A tyrosine on one helix is the landmark of this site on a DUF5662 family protein from Fictibacillus. The starting nanobody surrounds its ring with side chains from CDR1, CDR2 and the framework.

Target sequence: MPAYGKYLLYIFEHKLNVFIECWKLGLYVQAFTHDLSKLHPAEFFTYAKKFYSDEKPSEVEWQYAWLHHQHHNKHHWNYWVVDQLKREAVPIPRKFILEMICDYKSISRR

Starting nanobody: DVQLVESGGGLVQPGGSLRLSCAASESSFSIYQMAWYRQGPGEQRELVAVISNGGIAVYADSVKGRFTISRDNAKNMVYLLMSNLRPEDTAVYYCNRGSYAPWGQGTQVTVSS

The predicted pose of the binder on its target:
């Protein structure tokens, strides 16, 4: 299906751009591991439909994929949340704040 | 999907202040990390500041202490308060929510005497 191919291409391009930014900051492990969860079935098919298909996922499908991504990637704030209602969270370790920055800097290359 | 509209740019003298606004469409704004970028004449677009969905902010070194990013999730707004502006801050400023979002038109900031 063309949506899955387009999303796979996006994943490779995104990972390459983030790899470059992480490498500049000495984040060598994260340069390789950033966003690997996007290839997991819990995220891949739903994300591909969300952004590259006319037939969108249901709200519940999207929420599951989004939660999977947030909870499997330490460079997202929601990974560190202890209590959603009280908005309590553990401080994000510096290396994951830097990875988040690399993620956002990679957008400049598009 | 989500549309982001930047505003609040203009001409300002060195040392002046401006507040940029970024209006988002109503859906799903509060779950996204948001960022400001800028692009000067002939330059690559560069990251200025990022704010988490919970309000944690991170800044580029060139703007630390002078710029403040903030958000109002009830109004679907992100702001960039720019203080002590310098000629090198002259650029088109963009907001963006991450890897999946297209760029908007931006808002021009010009710092000149």
């Amino acid at each position: 299906m063309p949506a899955y191919g387009k999303y796979l291409l996006y994943i490779f391009e995104h990972k390459l751009n983030v790899f470059i930014e992480c490498w500049k900051l000495g984040l060598y492990v994260q340069a390789f591991t950033h966003d690997l969860s996007k290839l997991h079935p819990a995220e891949f098919f739903t994300y591909a439909k969300k952004f590259y298909s006319d037939e969108k996922p249901s709200e519940v499908e999207w929420q599951y994929a989004w939660l999977h991504h947030q909870h499997h990637n330490k460079h997202h704030w929601n990974y560190w949340v202890v209590d959603q209602l009280k908005r309590e969270a553990v401080p994000i370790p510096r290396k994951f704040i830097l990875e988040m920055i690399c993620d956002y800097k990679s957008i400049s290359r598009r | 999907d989500v549309q982001l509209v930047e505003s609040g740019g203009g001409l300002v003298q060195p040392g002046g202040s401006l507040r940029l606004s970024c209006a988002a469409s109503e859906s799903s704004f509060s779950i996204y990390q948001m960022a400001w970028y800028r692009q000067g004449p002939g330059e690559q677009r560069e990251l200025v500041a990022v704010i988490s969905n919970g309000g944690i902010a991170v800044y580029a070194d060139s703007v630390k202490g002078r710029f403040t990013i903030s958000r109002d999730n009830a109004k679907n707004m992100v702001y960039l308060l720019m203080s002590n502006l310098r000629p090198e801050d002259t650029a088109v400023y963009y907001c963006n929510r991450g890897s999946y979002a297209p760029w908007g038109q931006g808002t021009q900031v010009t710092v000149s005497s």

That tyrosine is the target's Y104. Numbering runs sequentially along each chain, without an antibody scheme. Every structure and binding effect here is computed by a model, not measured. Each step mutates the parent, meaning the best design so far.

## Step 1: V50T and S99R

With V50T and S99R, the predicted grip on the target is looser than before. In the parent, V50 in CDR2 rests against target Y104, while S99 in CDR3 hydrogen-bonds to target Y10 and, through its backbone, R110. The variant has no reliable pose, and either mutation could be responsible.

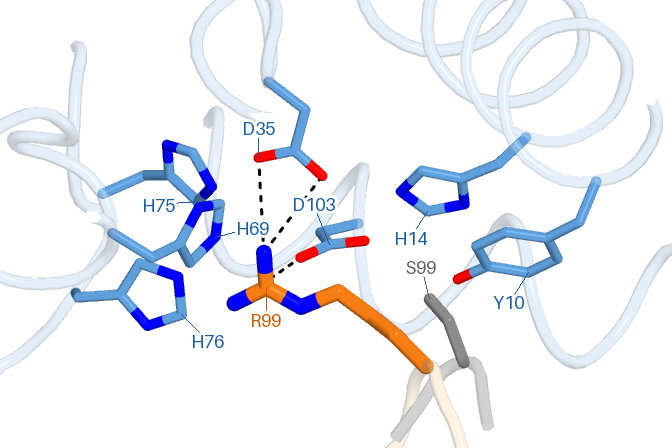
S99R near target Y10, H14, D35 and D103, with the old side chain gray, the new one orange and target residues blue. Only one of the repeated predictions is pictured each time, with dashes for its possible hydrogen bonds; the text follows the consensus of the predictions, so the two can differ.

## Step 2: V50K

Predicted affinity after V50K stands below the parent's. The model cannot place this variant confidently. Valine offers target Y104 a compact, nonpolar surface, and a long, charged lysine probably costs too much to bury there.

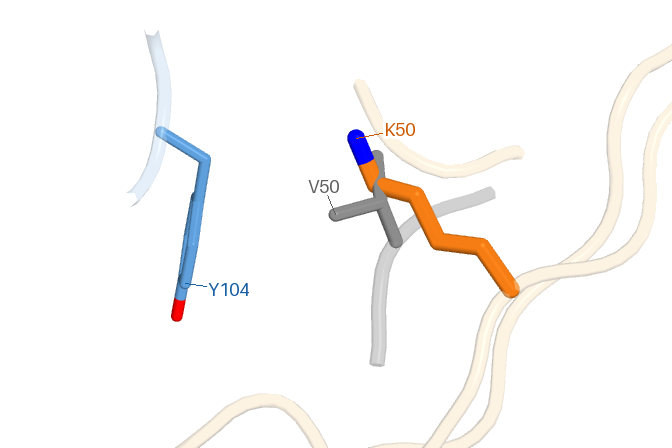
V50K beside target Y104.

## Step 3: Q33P

In silico, Q33P should lower affinity. This CDR1 glutamine only grazes target H76, W77, M100 and Y104, and the proline variant's pose is uncertain. Such light contacts do not explain the loss, so the starting design remains the parent.

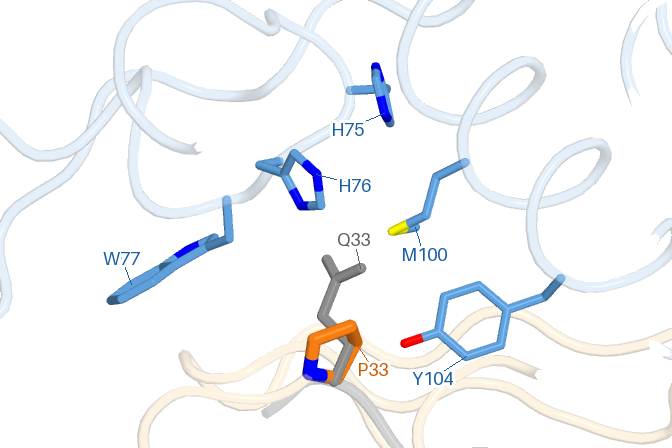
Q33P laid onto the parent's pose, near target H76, W77, M100 and Y104.

## Step 4: M34S

The M34S variant's predicted grip is tighter than before. Both side chains at this CDR1 position scarcely reach target Y104, and the changes appear elsewhere. Binder N53 trades its hydrogen bond to target N78 for a backbone bond to R87, while binder I56 and S99 gain packing on target I92 and I107, respectively. Position 34 usually faces a nanobody's core, so serine may let the loops settle differently. This variant becomes the parent.

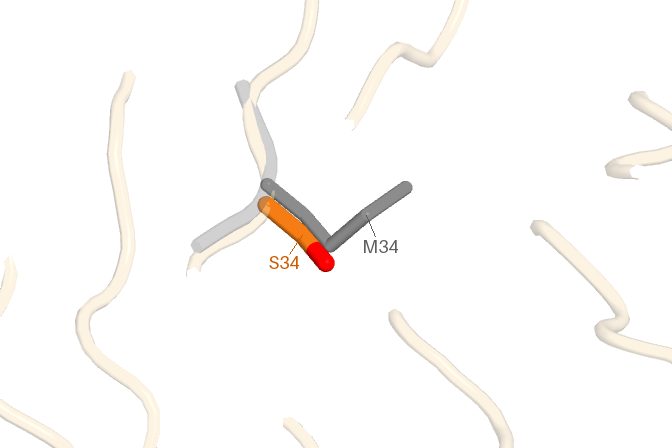
M34S, with no target residue close enough to be drawn.

## Step 5: S30G and G54V

After S30G and G54V, computed affinity falls below the parent's. Neither original residue engages the target firmly. Now G30 in CDR1 makes a backbone hydrogen bond to target R87, and V54 in CDR2 leans on the same arginine, but binder N53 loses its bond there. The new contacts may simply displace a more useful one.

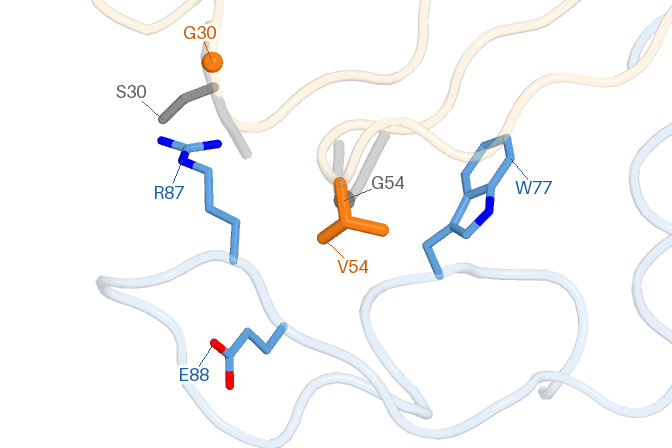
G54V and S30G near target W77, R87 and E88.

## Step 6: G54D and Y100R

Together, G54D and Y100R should lower affinity in silico. The parent's Y100, in CDR3, nestles among target Y10, Y47 and F51 and hydrogen-bonds to K38. Arginine would replace that ring with a positive charge near a lysine. This is a plausible penalty, but no dependable pose emerges, and D54 may contribute.

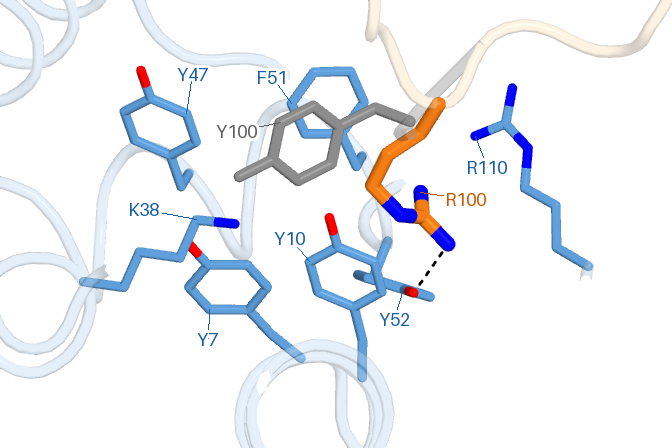
Y100R among target Y7, Y10, K38, Y47 and F51.

## Step 7: N53Y and V58A

With N53Y and V58A, the modelled grip loosens. Both CDR2 positions keep their partners: Y53 lies against target W77 and bonds to R87 through its backbone, and A58 still meets target I101. Alanine may cover that isoleucine less well, but the contacts do not single out a cause.

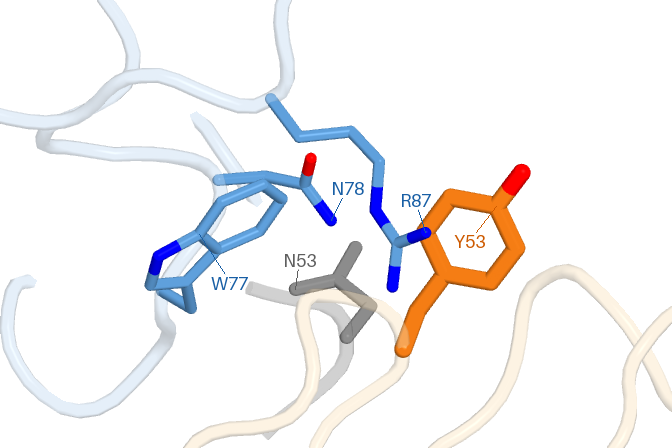
N53Y near target W77, N78 and R87.

## Step 8: S52G

Expected affinity after S52G stands below the parent's. Serine in CDR2 sits against target W77, whereas glycine makes no lasting contact. Removing even this small side chain probably costs some packing and leaves the loop more flexible.

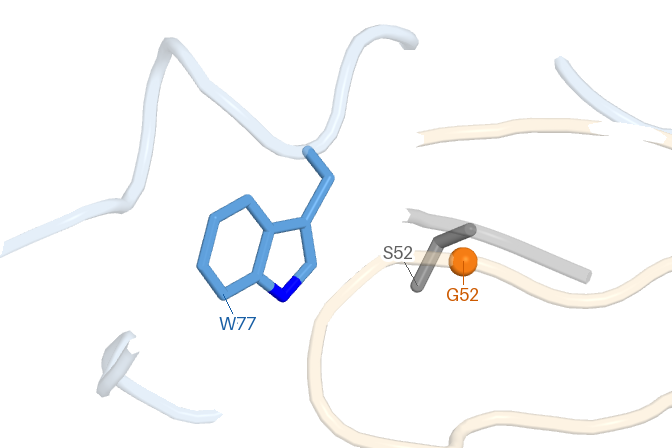
S52G beside target W77.

## Step 9: I31L and Y100S

In silico, I31L and Y100S should lower affinity sharply. The model finds no convincing pose. I31 in CDR1 lies on target W66, and leucine is chemically similar, whereas serine is far too small to fill Y100's aromatic pocket. The lost ring is the likelier cause, although this pair cannot prove it.

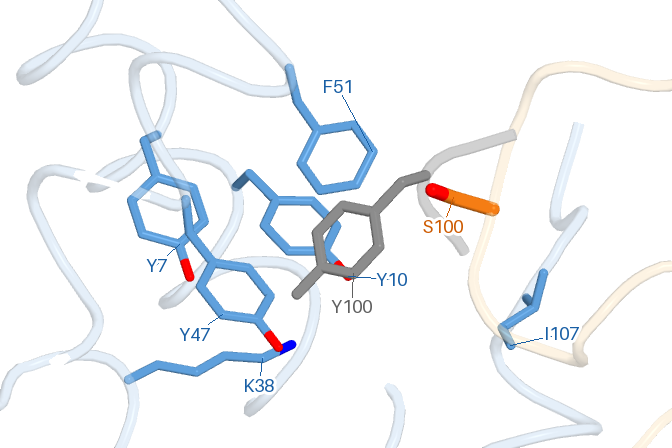
Y100S among target Y7, Y10, K38, Y47 and F51.

## Step 10: G54I

The G54I variant's predicted grip is about as tight as before. Isoleucine packs against target R87, which glycine only brushes. Binder Q33 gains contact with target W77, and binder N53 recovers its bond to N78, but binder I56 leaves target I92. The exchanges appear to cancel, and the parent stays.

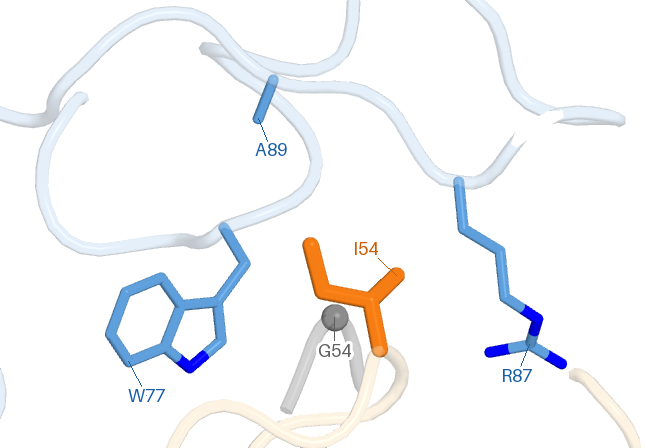
G54I near target W77, R87 and A89.

## Step 11: A35P

Predicted affinity after A35P stands far below the parent's. Alanine, at the end of CDR1, fits against target Y104, and the variant cannot be placed reliably. Proline lacks a backbone NH and may distort the strand supporting this contact.

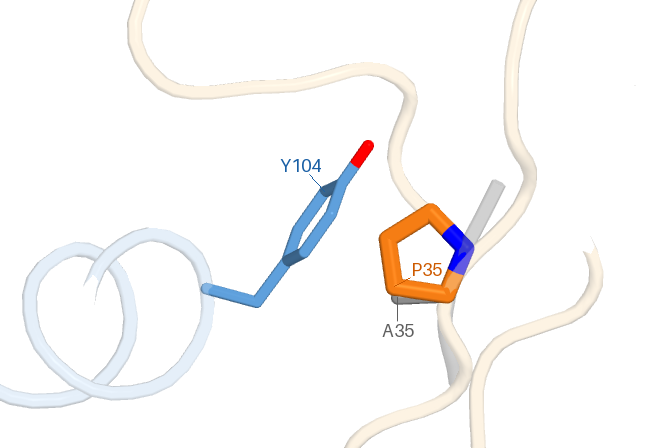
A35P beside target Y104.

## Step 12: Y32V

In silico, Y32V should leave affinity about unchanged. The CDR1 tyrosine rests on target W66, while valine has no consistent partner. This aromatic contact therefore seems dispensable, although removing it gains nothing and the parent keeps Y32.

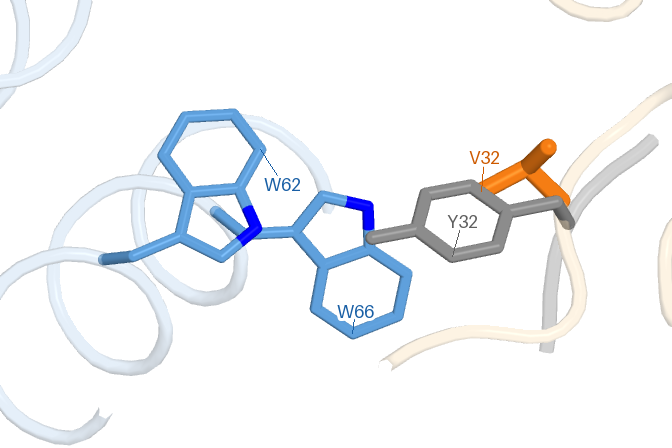
Y32V near target W62 and W66.

## Step 13: I56L

With I56L, the modelled grip is much the same. Isoleucine in CDR2 contacts target W77 and I92, whereas leucine only skims I92. Close packing here appears to matter little, and the parent is retained.

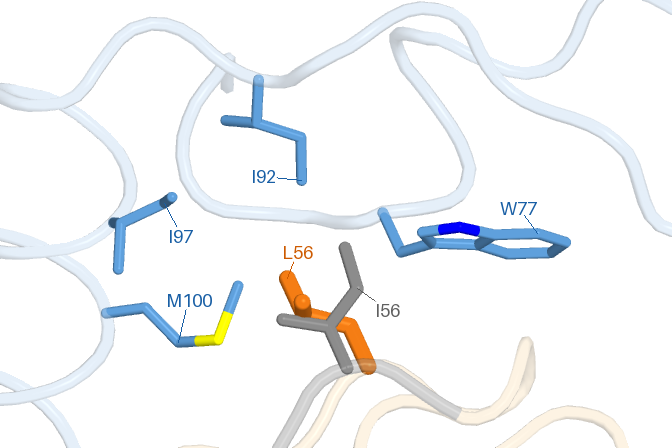
I56L near target W77, I92, I97 and M100.

## Step 14: S99V

Computed affinity after S99V drops far below the parent's. Serine packs against target Y10 and I107 and hydrogen-bonds to Y10 and R110, the latter through its backbone. The valine variant has no trustworthy pose. A branched, nonpolar side chain probably suits this position poorly because it cannot hydrogen-bond.

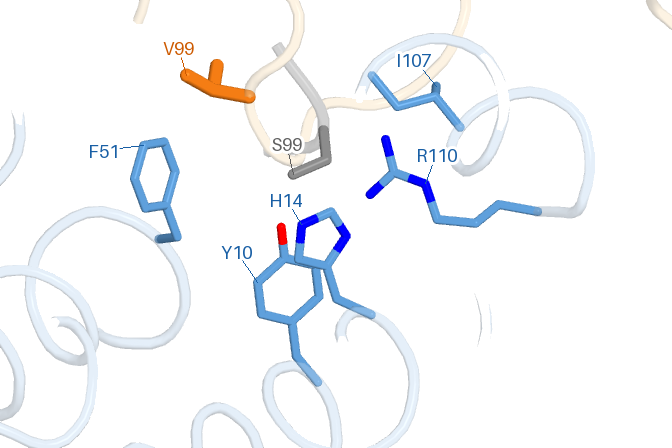
S99V near target Y10, H14, I107 and R110.

## Step 15: I31N and Q33P

In silico, I31N and Q33P should raise affinity. N31 keeps isoleucine's contact with target W66. P33 packs on target Y104, while this parent's glutamine packs on both Y104 and M100, so added contacts do not explain the gain. Q33P alone was unfavorable in step 3, which suggests that its effect depends on N31, S34 or both. The pair carries forward into the new parent.

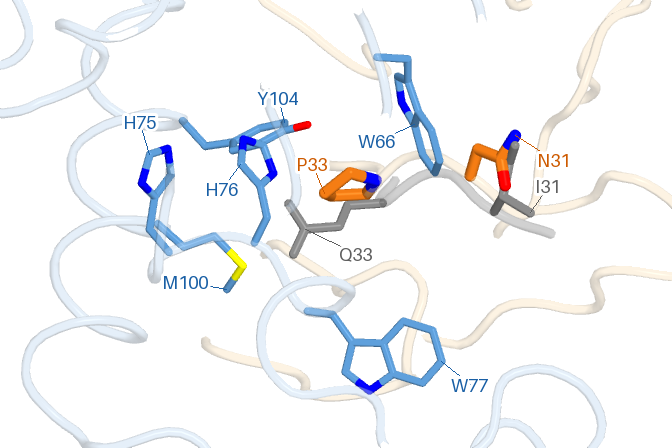
Q33P and I31N near target W66, W77, M100 and Y104.

## Step 16: S99E

The S99E variant's predicted grip is far tighter than before. Like serine, glutamate packs against and hydrogen-bonds to target Y10. It gives up the I107 and R110 contacts, but reaches target H14 with packing and a hydrogen bond, and forms a salt bridge with K38. Binder W103 also gains a hydrogen bond to the backbone of target R110.

These gains apparently outweigh repulsion from the target's nearby D35 and D103. A need for hydrogen-bond acceptors would also fit the valine and arginine variants, though arginine was never tested alone. This variant becomes the parent.

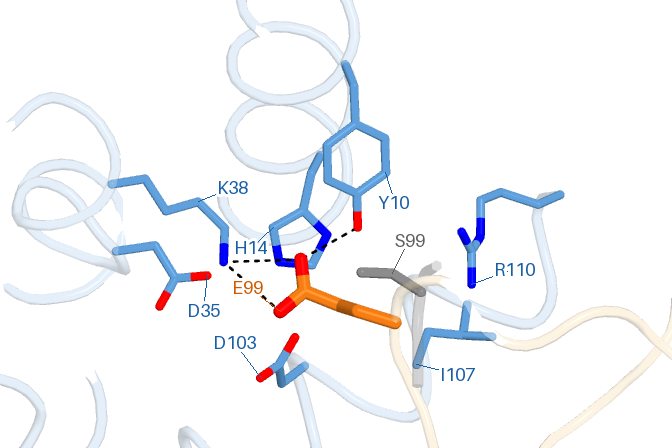
S99E among target Y10, H14, D35, K38 and D103.

## Step 17: S30R

Expected affinity after S30R stands roughly level with the parent's. Serine hardly reaches target R87, and arginine brings a like charge close to it. Solvent may screen the repulsion at this edge of the interface. The mutation is not kept.

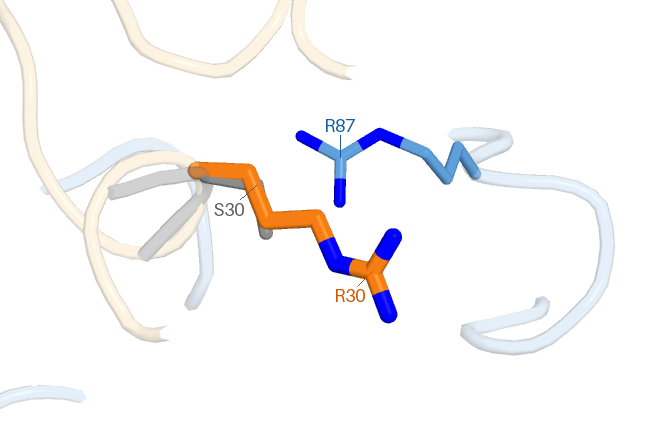
S30R beside target R87.

## What the target wants

The best design comes from step 16 and carries I31N, Q33P, M34S and S99E. It has a confidently modelled interface and is predicted to bind far better than the start.

Final nanobody: DVQLVESGGGLVQPGGSLRLSCAASESSFSNYPSAWYRQGPGEQRELVAVISNGGIAVYADSVKGRFTISRDNAKNMVYLLMSNLRPEDTAVYYCNRGEYAPWGQGTQVTVSS

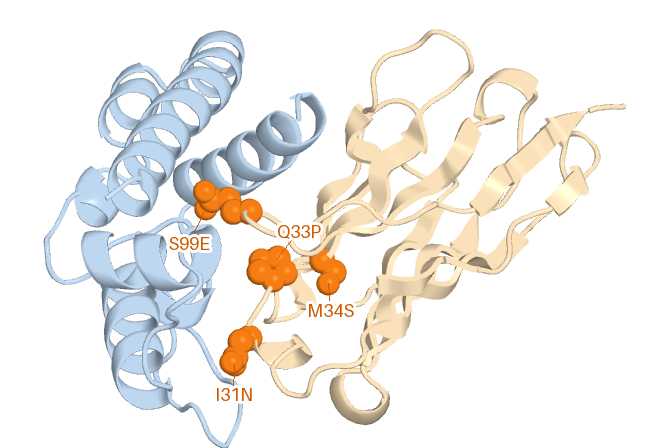
The final complex, with the target pale blue, the binder pale orange and the side chains that differ from the start as orange spheres.

The predictions favor compact, nonpolar side chains around target Y104, supplied by binder A35, V50 and, in this background, P33. The framework completes that face: binder Y37 and L47 pack on Y104, Y37 bonds to its backbone, R45 bonds to target S108, and W103 covers target I107. These framework residues were never varied.

In CDR3, the predictions favor glutamate at 99 to engage target Y10, H14 and K38. They also support tyrosine at 100 among target Y7, Y10, Y47 and F51, although its replacements were tested only in pairs. Serine is preferred to methionine at binder position 34, while positions 30, 32, 54 and 56 each tolerate a substitution with little effect.

The clearest things to avoid are proline at 35, lysine at 50, glycine at 52 and valine at 99.